Researcher: An arginine on a target strand, beside a hydrophobic patch, marks this site on a DUF1259 domain-containing protein from Bacillota.

The target sequence is: MSKTTNIIGGEVITAAPVCVVQRLRNIDATILGRRTRSPLALPFALSFENNIDGRTLNLGETVILQEEINRFLTALRRRGIIVTAVHNHWLFENPRLMYMHWENVGDPVKFARNSIEAAREARLF

The starting 64-residue minibinder is: MTFDERAKKAVEEFLKKKGLKAEITSDDDGVFTVNFYPDDPSVEEEVELIKVMLKVQKEELEAQ

Co-folded model of the target and the binder:
Amino acid sequence: MSKTTNIIGGEVITAAPVCVVQRLRNIDATILGRRTRSPLALPFALSFENNIDGRTLNLGETVILQEEINRFLTALRRRGIIVTAVHNHWLFENPRLMYMHWENVGDPVKFARNSIEAAREARLF
Amino acid sequence: MTFDERAKKAVEEFLKKKGLKAEITSDDDGVFTVNFYPDDPSVEEEVELIKVMLKVQKEELEAQ
Repeated sequence: MSKTTNIIGGEVITAAPVCVVQRLRNIDATILGRRTRSPLALPFALSFENNIDGRTLNLGETVILQEEINRFLTALRRRGIIVTAVHNHWLFENPRLMYMHWENVGDPVKFARNSIEAAREARLF
Repeated sequence: MTFDERAKKAVEEFLKKKGLKAEITSDDDGVFTVNFYPDDPSVEEEVELIKVMLKVQKEELEAQ
């Protein structure tokens, strides 16, 4: 993560580092008939930024199969995590690939553990 | 050593210590993709990796 200072409207803005940890789900998928291992297609990712007194902005994204959505949604909600989006990215994929996003502000280790445990509970891994 | 170099080194040391194999890619913005194929880390191993990354991030912020 590089330290970046940006200039916007004549002001210097120092960007804080963003911690992103990503892995790829092992789904045998095609897009337009072509096999993919792209992180654009198969991510499970968490990001952590803007730490104020030990509380970070925590974001999650995953590729998800239709049959996994409600399990993962329920597991995240049981852990008090806001689910913000459920949608597709691609038009011609096999199997159908959906994407879920979730978020909170809080202890980053707790968010990470809750996210990963919810994913295991929902059988994403 | 840059933040990105420290982060990559820390992840590599973690993987070696745990005996995990993973493909690592990173960029200048500090985004790391860790693909554990064929390994499948436990919940605790995955959380510990995230703790490693958070420690490097905290040290960078404190040095600013």

What does Phe32→Val/Tyr37→Ile do to the binder?

Modeller: All structures and outcomes here are computed, not measured. This design is less likely to bind, by the model. Val32 keeps the backbone hydrogen bond to target Val20 and adds one to Val18, while position 37 still makes no lasting contact. These contacts don't explain the decline.

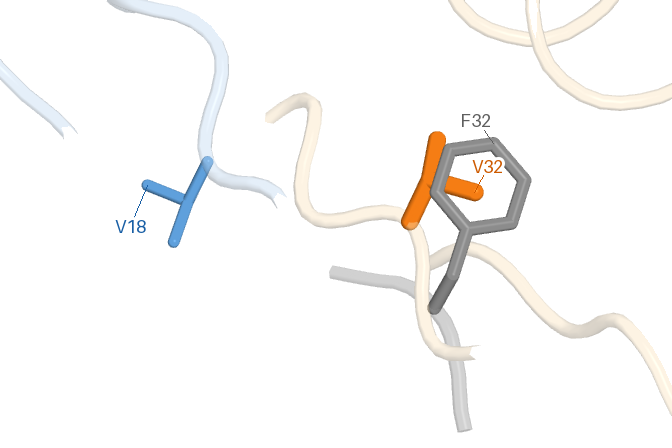
Phe32→Val near target Val18, with the old side chain gray, the new one orange and target residues blue. Only one of the repeated predictions is pictured each time, with dashes for its possible hydrogen bonds; the text goes by what most predictions agree on, which may be fewer bonds.

Researcher: What about Glu46→Asp, in the second helix?

Modeller: The model makes binding less likely. Asp46 still pairs with target Arg23 and touches Ile116, but binder Asp40 loses its salt bridge to that arginine. The shorter side chain may disturb how the acids share it.

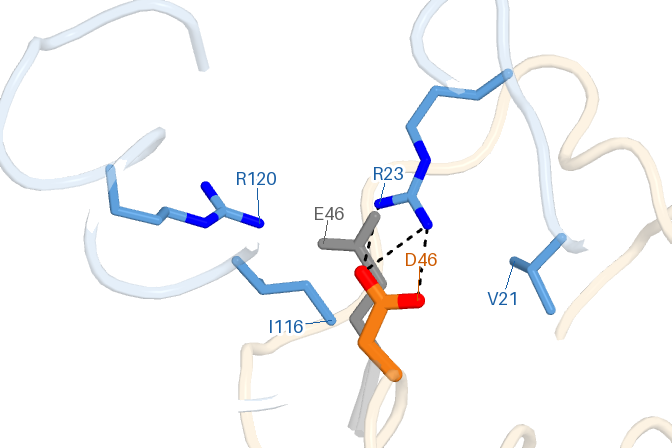
Glu46→Asp with target Val21, Arg23, Ile116 and Arg120.

Researcher: And Phe32→Met/Phe36→Leu, on the second strand?

Modeller: Binding is predicted to be less likely. Met32 adds a backbone bond to target Val18, and Leu36 trades a glancing contact with target Arg23 for packing against Val21 and a backbone bond to Gln22. Those apparent gains leave the result unexplained.

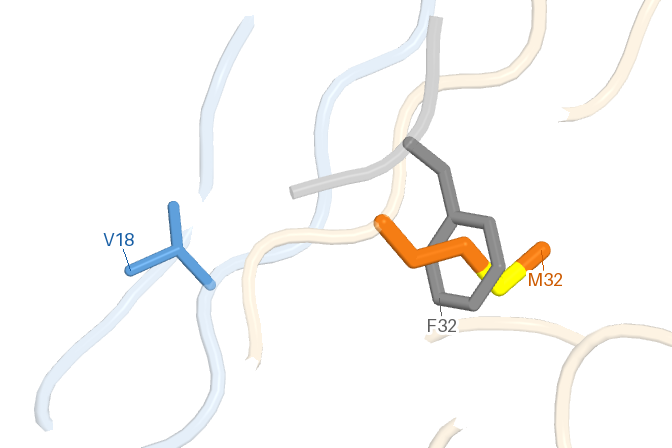
Phe32→Met beside target Val18.

Researcher: How does Phe3→Met fare, in the first helix?

Modeller: It is less likely to bind, by the model. Phe3 rests against target Met1 and Pro17; methionine keeps only Pro17. Binder Gln57 also loses its hydrogen bond to target Phe48, and binder Glu60 its contact with Pro17.

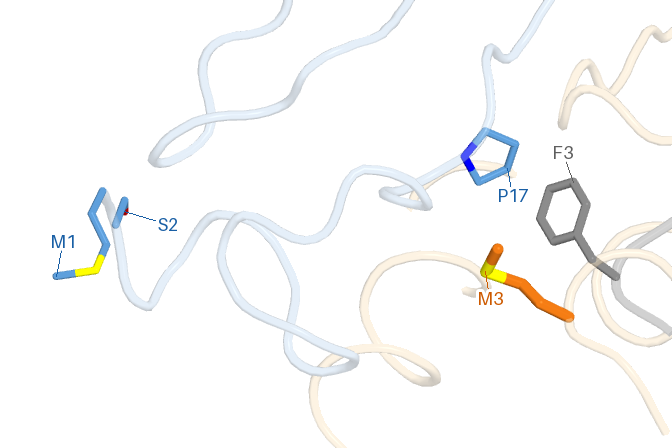
Phe3→Met with target Met1, Ser2 and Pro17.

Researcher: What happens with Glu46→Gln?

Modeller: The predicted chance of binding is about the same, so the start remains the running best. Glutamine still touches target Ile116 and replaces the Arg23 salt bridge with a hydrogen bond. Set beside aspartate, this suggests that reach matters more than charge here.

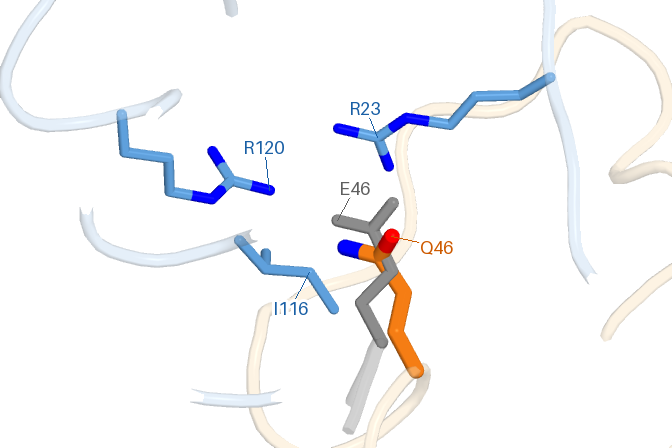
Glu46→Gln with target Arg23, Ile116 and Arg120.

Researcher: And Phe32→Leu/Val43→Tyr?

Modeller: The model finds it far less likely to bind and cannot place it reliably. Val43 lies against target Ile116 and Arg120, where tyrosine might be too bulky, but the two substitutions can't be separated.

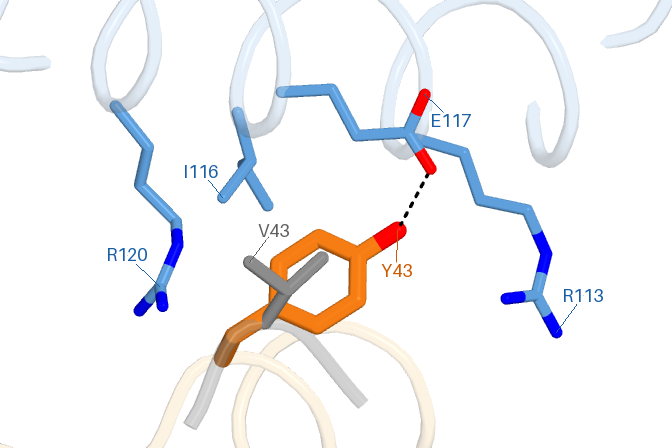
Val43→Tyr with target Arg113, Ile116, Glu117 and Arg120.

Researcher: What comes of Tyr37→Phe/Glu44→Leu?

Modeller: Binding becomes less likely in the prediction. Phe37 gains contact with target Leu24, but Leu44 gives up the salt bridge to target Arg113, and binder Glu60 leaves target Pro17. Losing the charge pair plausibly contributes.

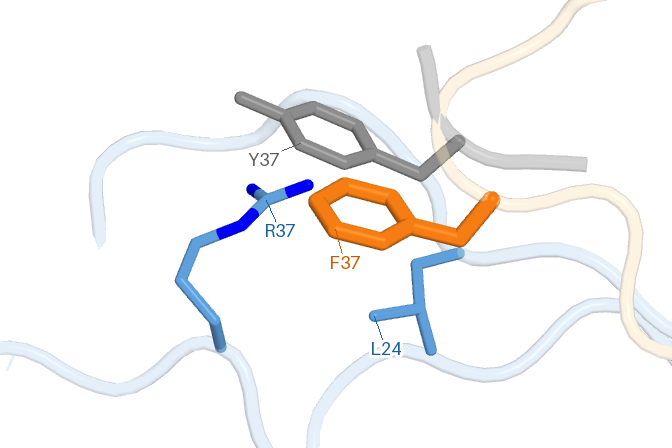
Tyr37→Phe near target Leu24 and Arg37.

Researcher: What about Val31→Met?

Modeller: It is about as likely to bind as the running best, by the model, and isn't kept. Valine only grazes target Val20 and methionine finds no stable partner, so little changes.

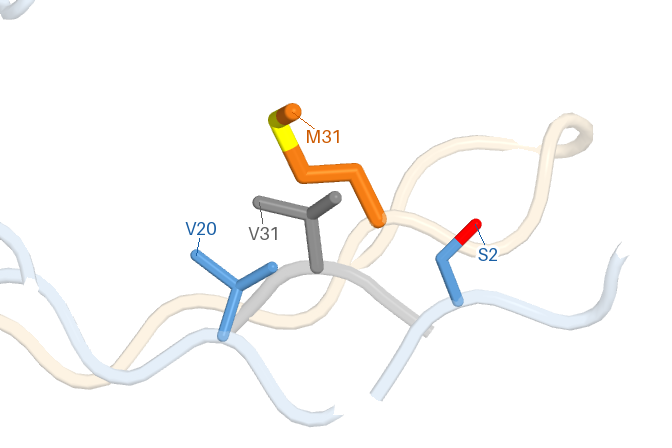
Val31→Met near target Ser2 and Val20.

Researcher: And Phe3→Ile?

Modeller: Binding is predicted to be far less likely, with no dependable arrangement of the complex. Since methionine also falls short, the flat aromatic ring may suit the surface at target Pro17, or support the binder's own fold.

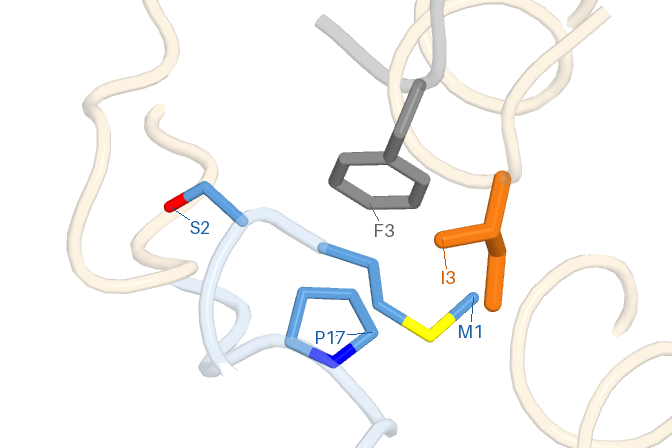
Phe3→Ile with target Met1, Ser2 and Pro17.

Researcher: How does Asn35→Thr fare?

Modeller: It is far more likely to bind, by the model, and becomes the running best. Asparagine merely brushes target Leu24, whereas threonine hydrogen-bonds to target Gln22 and packs against it. Threonine offers both a hydroxyl and a methyl group, and its branched shape favors strands, which may steady the pairing between the proteins.

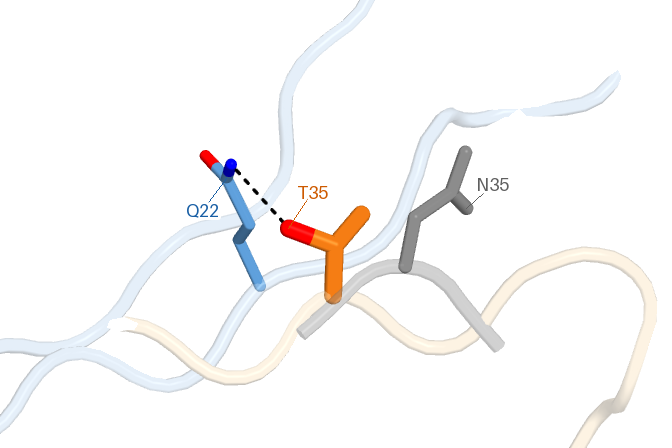
Asn35→Thr beside target Gln22.

Researcher: From there, what does Thr35→Ile/Glu46→Trp do?

Modeller: The model rates binding less likely. Ile35 touches target Gln22 and Leu24 but lacks the hydrogen bond. Trp46 spreads over target Val21, Gln22, Arg23, Phe44 and Ile116, without the salt bridge. Broader packing apparently doesn't repay the lost polar contacts, though either substitution could be responsible.

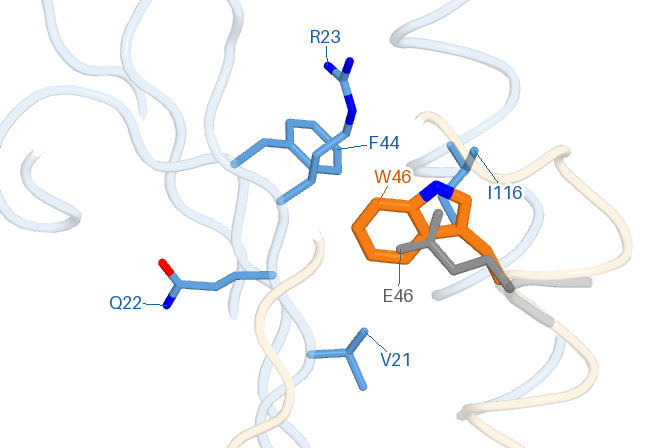
Glu46→Trp with target Val21, Gln22, Arg23, Phe44 and Ile116.

Researcher: And Val43→Asp?

Modeller: This design is more likely to bind, by the model, so Asp43 joins Thr35 in the running best. Like valine, aspartate touches target Ile116 and Arg120, but it adds salt bridges to Arg23 and Arg120. Matching those positive charges probably outweighs the losses, including binder Pro41's backbone bond to Arg120.

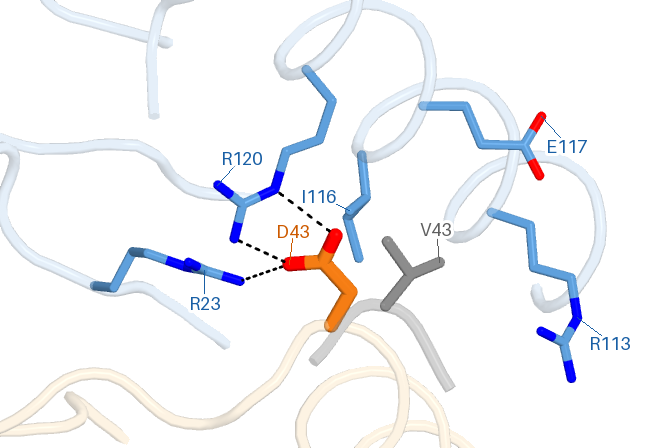
Val43→Asp with target Arg23, Arg113, Ile116, Glu117 and Arg120.

Researcher: What about Thr35→Tyr/Asp40→Glu?

Modeller: The prediction is that binding is less likely. Glu40 forms a salt bridge with target Arg23, which Asp40 only skims in the running best. Tyr35 lies across target Gln22, Arg23 and Leu24 but loses the Gln22 hydrogen bond, a possible cost shared with isoleucine.

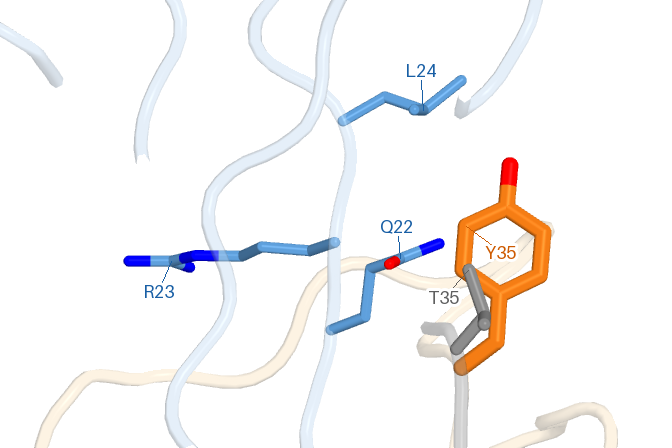
Thr35→Tyr with target Gln22, Arg23 and Leu24.

Researcher: What does Glu46→Trp do alone?

Modeller: It leaves the design less likely to bind, by the model. The ring adds contacts with target Gln22, Phe44 and Leu46, but binder positions 46 and 43 both lose their salt bridges to target Arg23. Its bulk seems to disrupt that charged cluster.

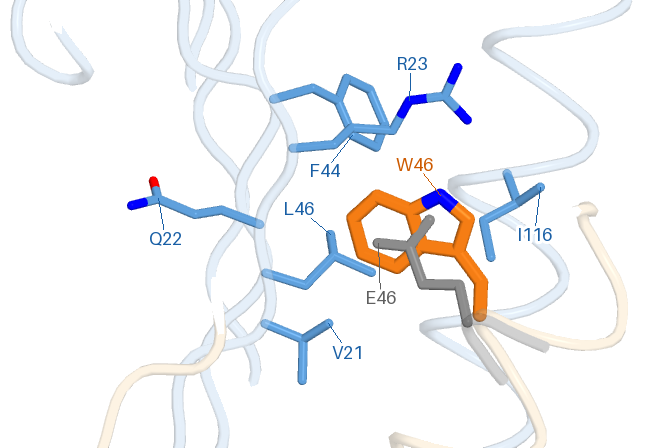
Glu46→Trp with target Val21, Gln22, Arg23, Phe44, Leu46 and Ile116.

Researcher: And Lys51→Glu?

Modeller: The modelled likelihood of binding hardly moves, and lysine stays. Both side chains lean on target Val109. Glutamate removes a positive charge near target Arg113, so that repulsion appears to cost little.

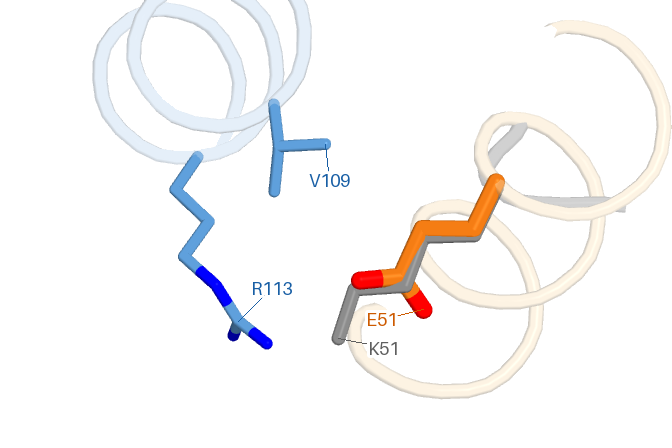
Lys51→Glu near target Val109 and Arg113.

Researcher: How does Phe36→Val/Leu49→Val fare?

Modeller: It is far less likely to bind, by the model, which settles on no trustworthy placement. In the running best, Phe36 covers target Val21 and bonds to Gln22 through the backbone, while Leu49 just reaches Val21. Shrinking both may hollow out the packing between the binder's strand and helix.

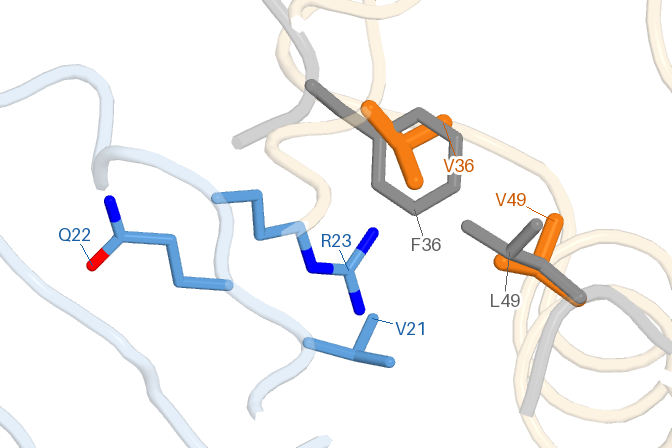
Phe36→Val/Leu49→Val with target Val21, Gln22 and Arg23.

Researcher: What about Leu61→Phe?

Modeller: Binding is predicted to be about equally likely, so it isn't carried forward. Leucine sits against target Pro17 and Asn51, while phenylalanine only grazes Asn51, and binder Gln57 stops packing against Pro17. This edge seems tolerant.

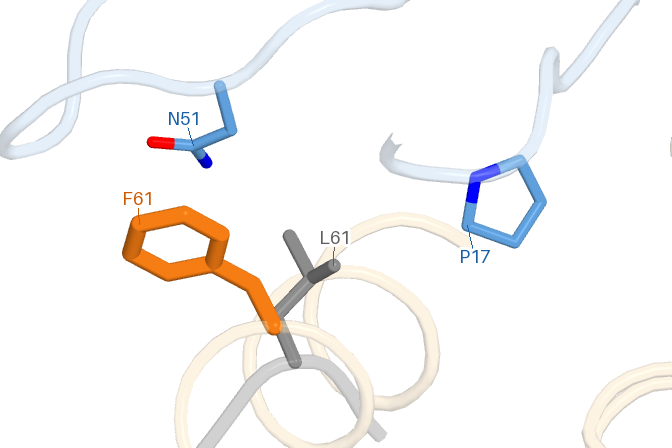
Leu61→Phe near target Pro17 and Asn51.

Researcher: And Phe32→Val/Leu61→Ile?

Modeller: The model finds it more likely to bind, and both substitutions are kept. Val32 retains the backbone bonds to target Val18 and Val20 that Phe32 makes by now, and Ile61 retains target Pro17 and Asn51. Binder Leu49 gains packing against target Val21, while binder Pro41 and Asp43 lose packing against target Arg23 and Arg120, respectively. The contacts give no clear cause, and since Val32 also appears in an unfavorable pair, its partner or background may matter.

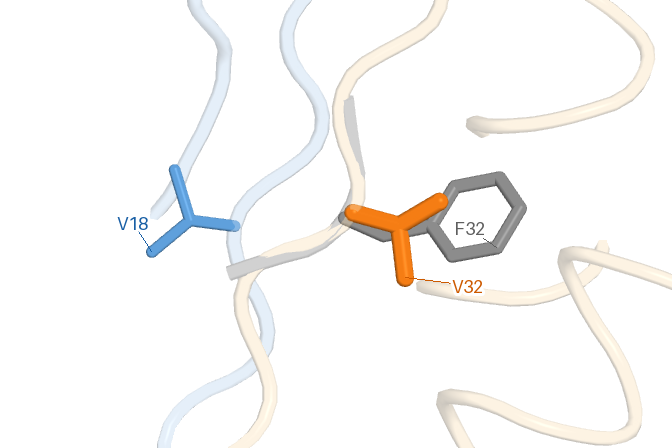
Phe32→Val beside target Val18.

Researcher: Which design is best overall?

Modeller: The one carrying Phe32→Val/Asn35→Thr/Val43→Asp/Leu61→Ile. By the model, it is far more likely to bind than the start, and its interface is confidently predicted.

Its sequence is: MTFDERAKKAVEEFLKKKGLKAEITSDDDGVVTVTFYPDDPSDEEEVELIKVMLKVQKEEIEAQ

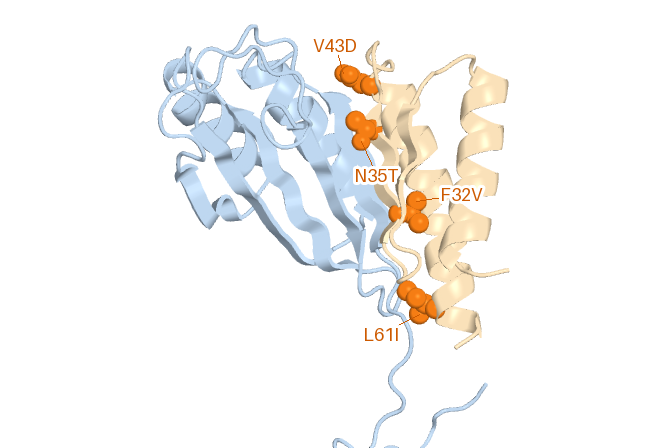
The final complex, with the target pale blue, the binder pale orange and side chains that differ from the start as orange spheres.

Researcher: What does this target want from a binder?

Modeller: The predictions favor backbone pairing from binder positions 30 to 36 with target Val18, Val20 and Gln22, plus a threonine at 35 that hydrogen-bonds to Gln22. They also favor acids facing the target's arginines: binder Asp43 between Arg23 and Arg120, Asp40 by Arg23, and Glu44 by Arg113. Binder position 46 suits a polar side chain of glutamate's or glutamine's length.

Binder Ile50, Met53 and Leu54 cover the hydrophobic patch around target Val21 and Phe48, and binder Gln57 bonds to the target backbone, although no substitution tests them. Binder Phe3 is best kept against target Pro17, while binder positions 31, 51 and 61 tolerate the changes tried.

The predictions disfavor aspartate or tryptophan at 46, and methionine or isoleucine at 3. Less certainly, because the evidence comes from pairs, they argue against replacing Thr35 or Glu44, putting tyrosine at 43, or shrinking 36 and 49 together. Extra packing that costs a polar contact is generally a poor trade in these predictions.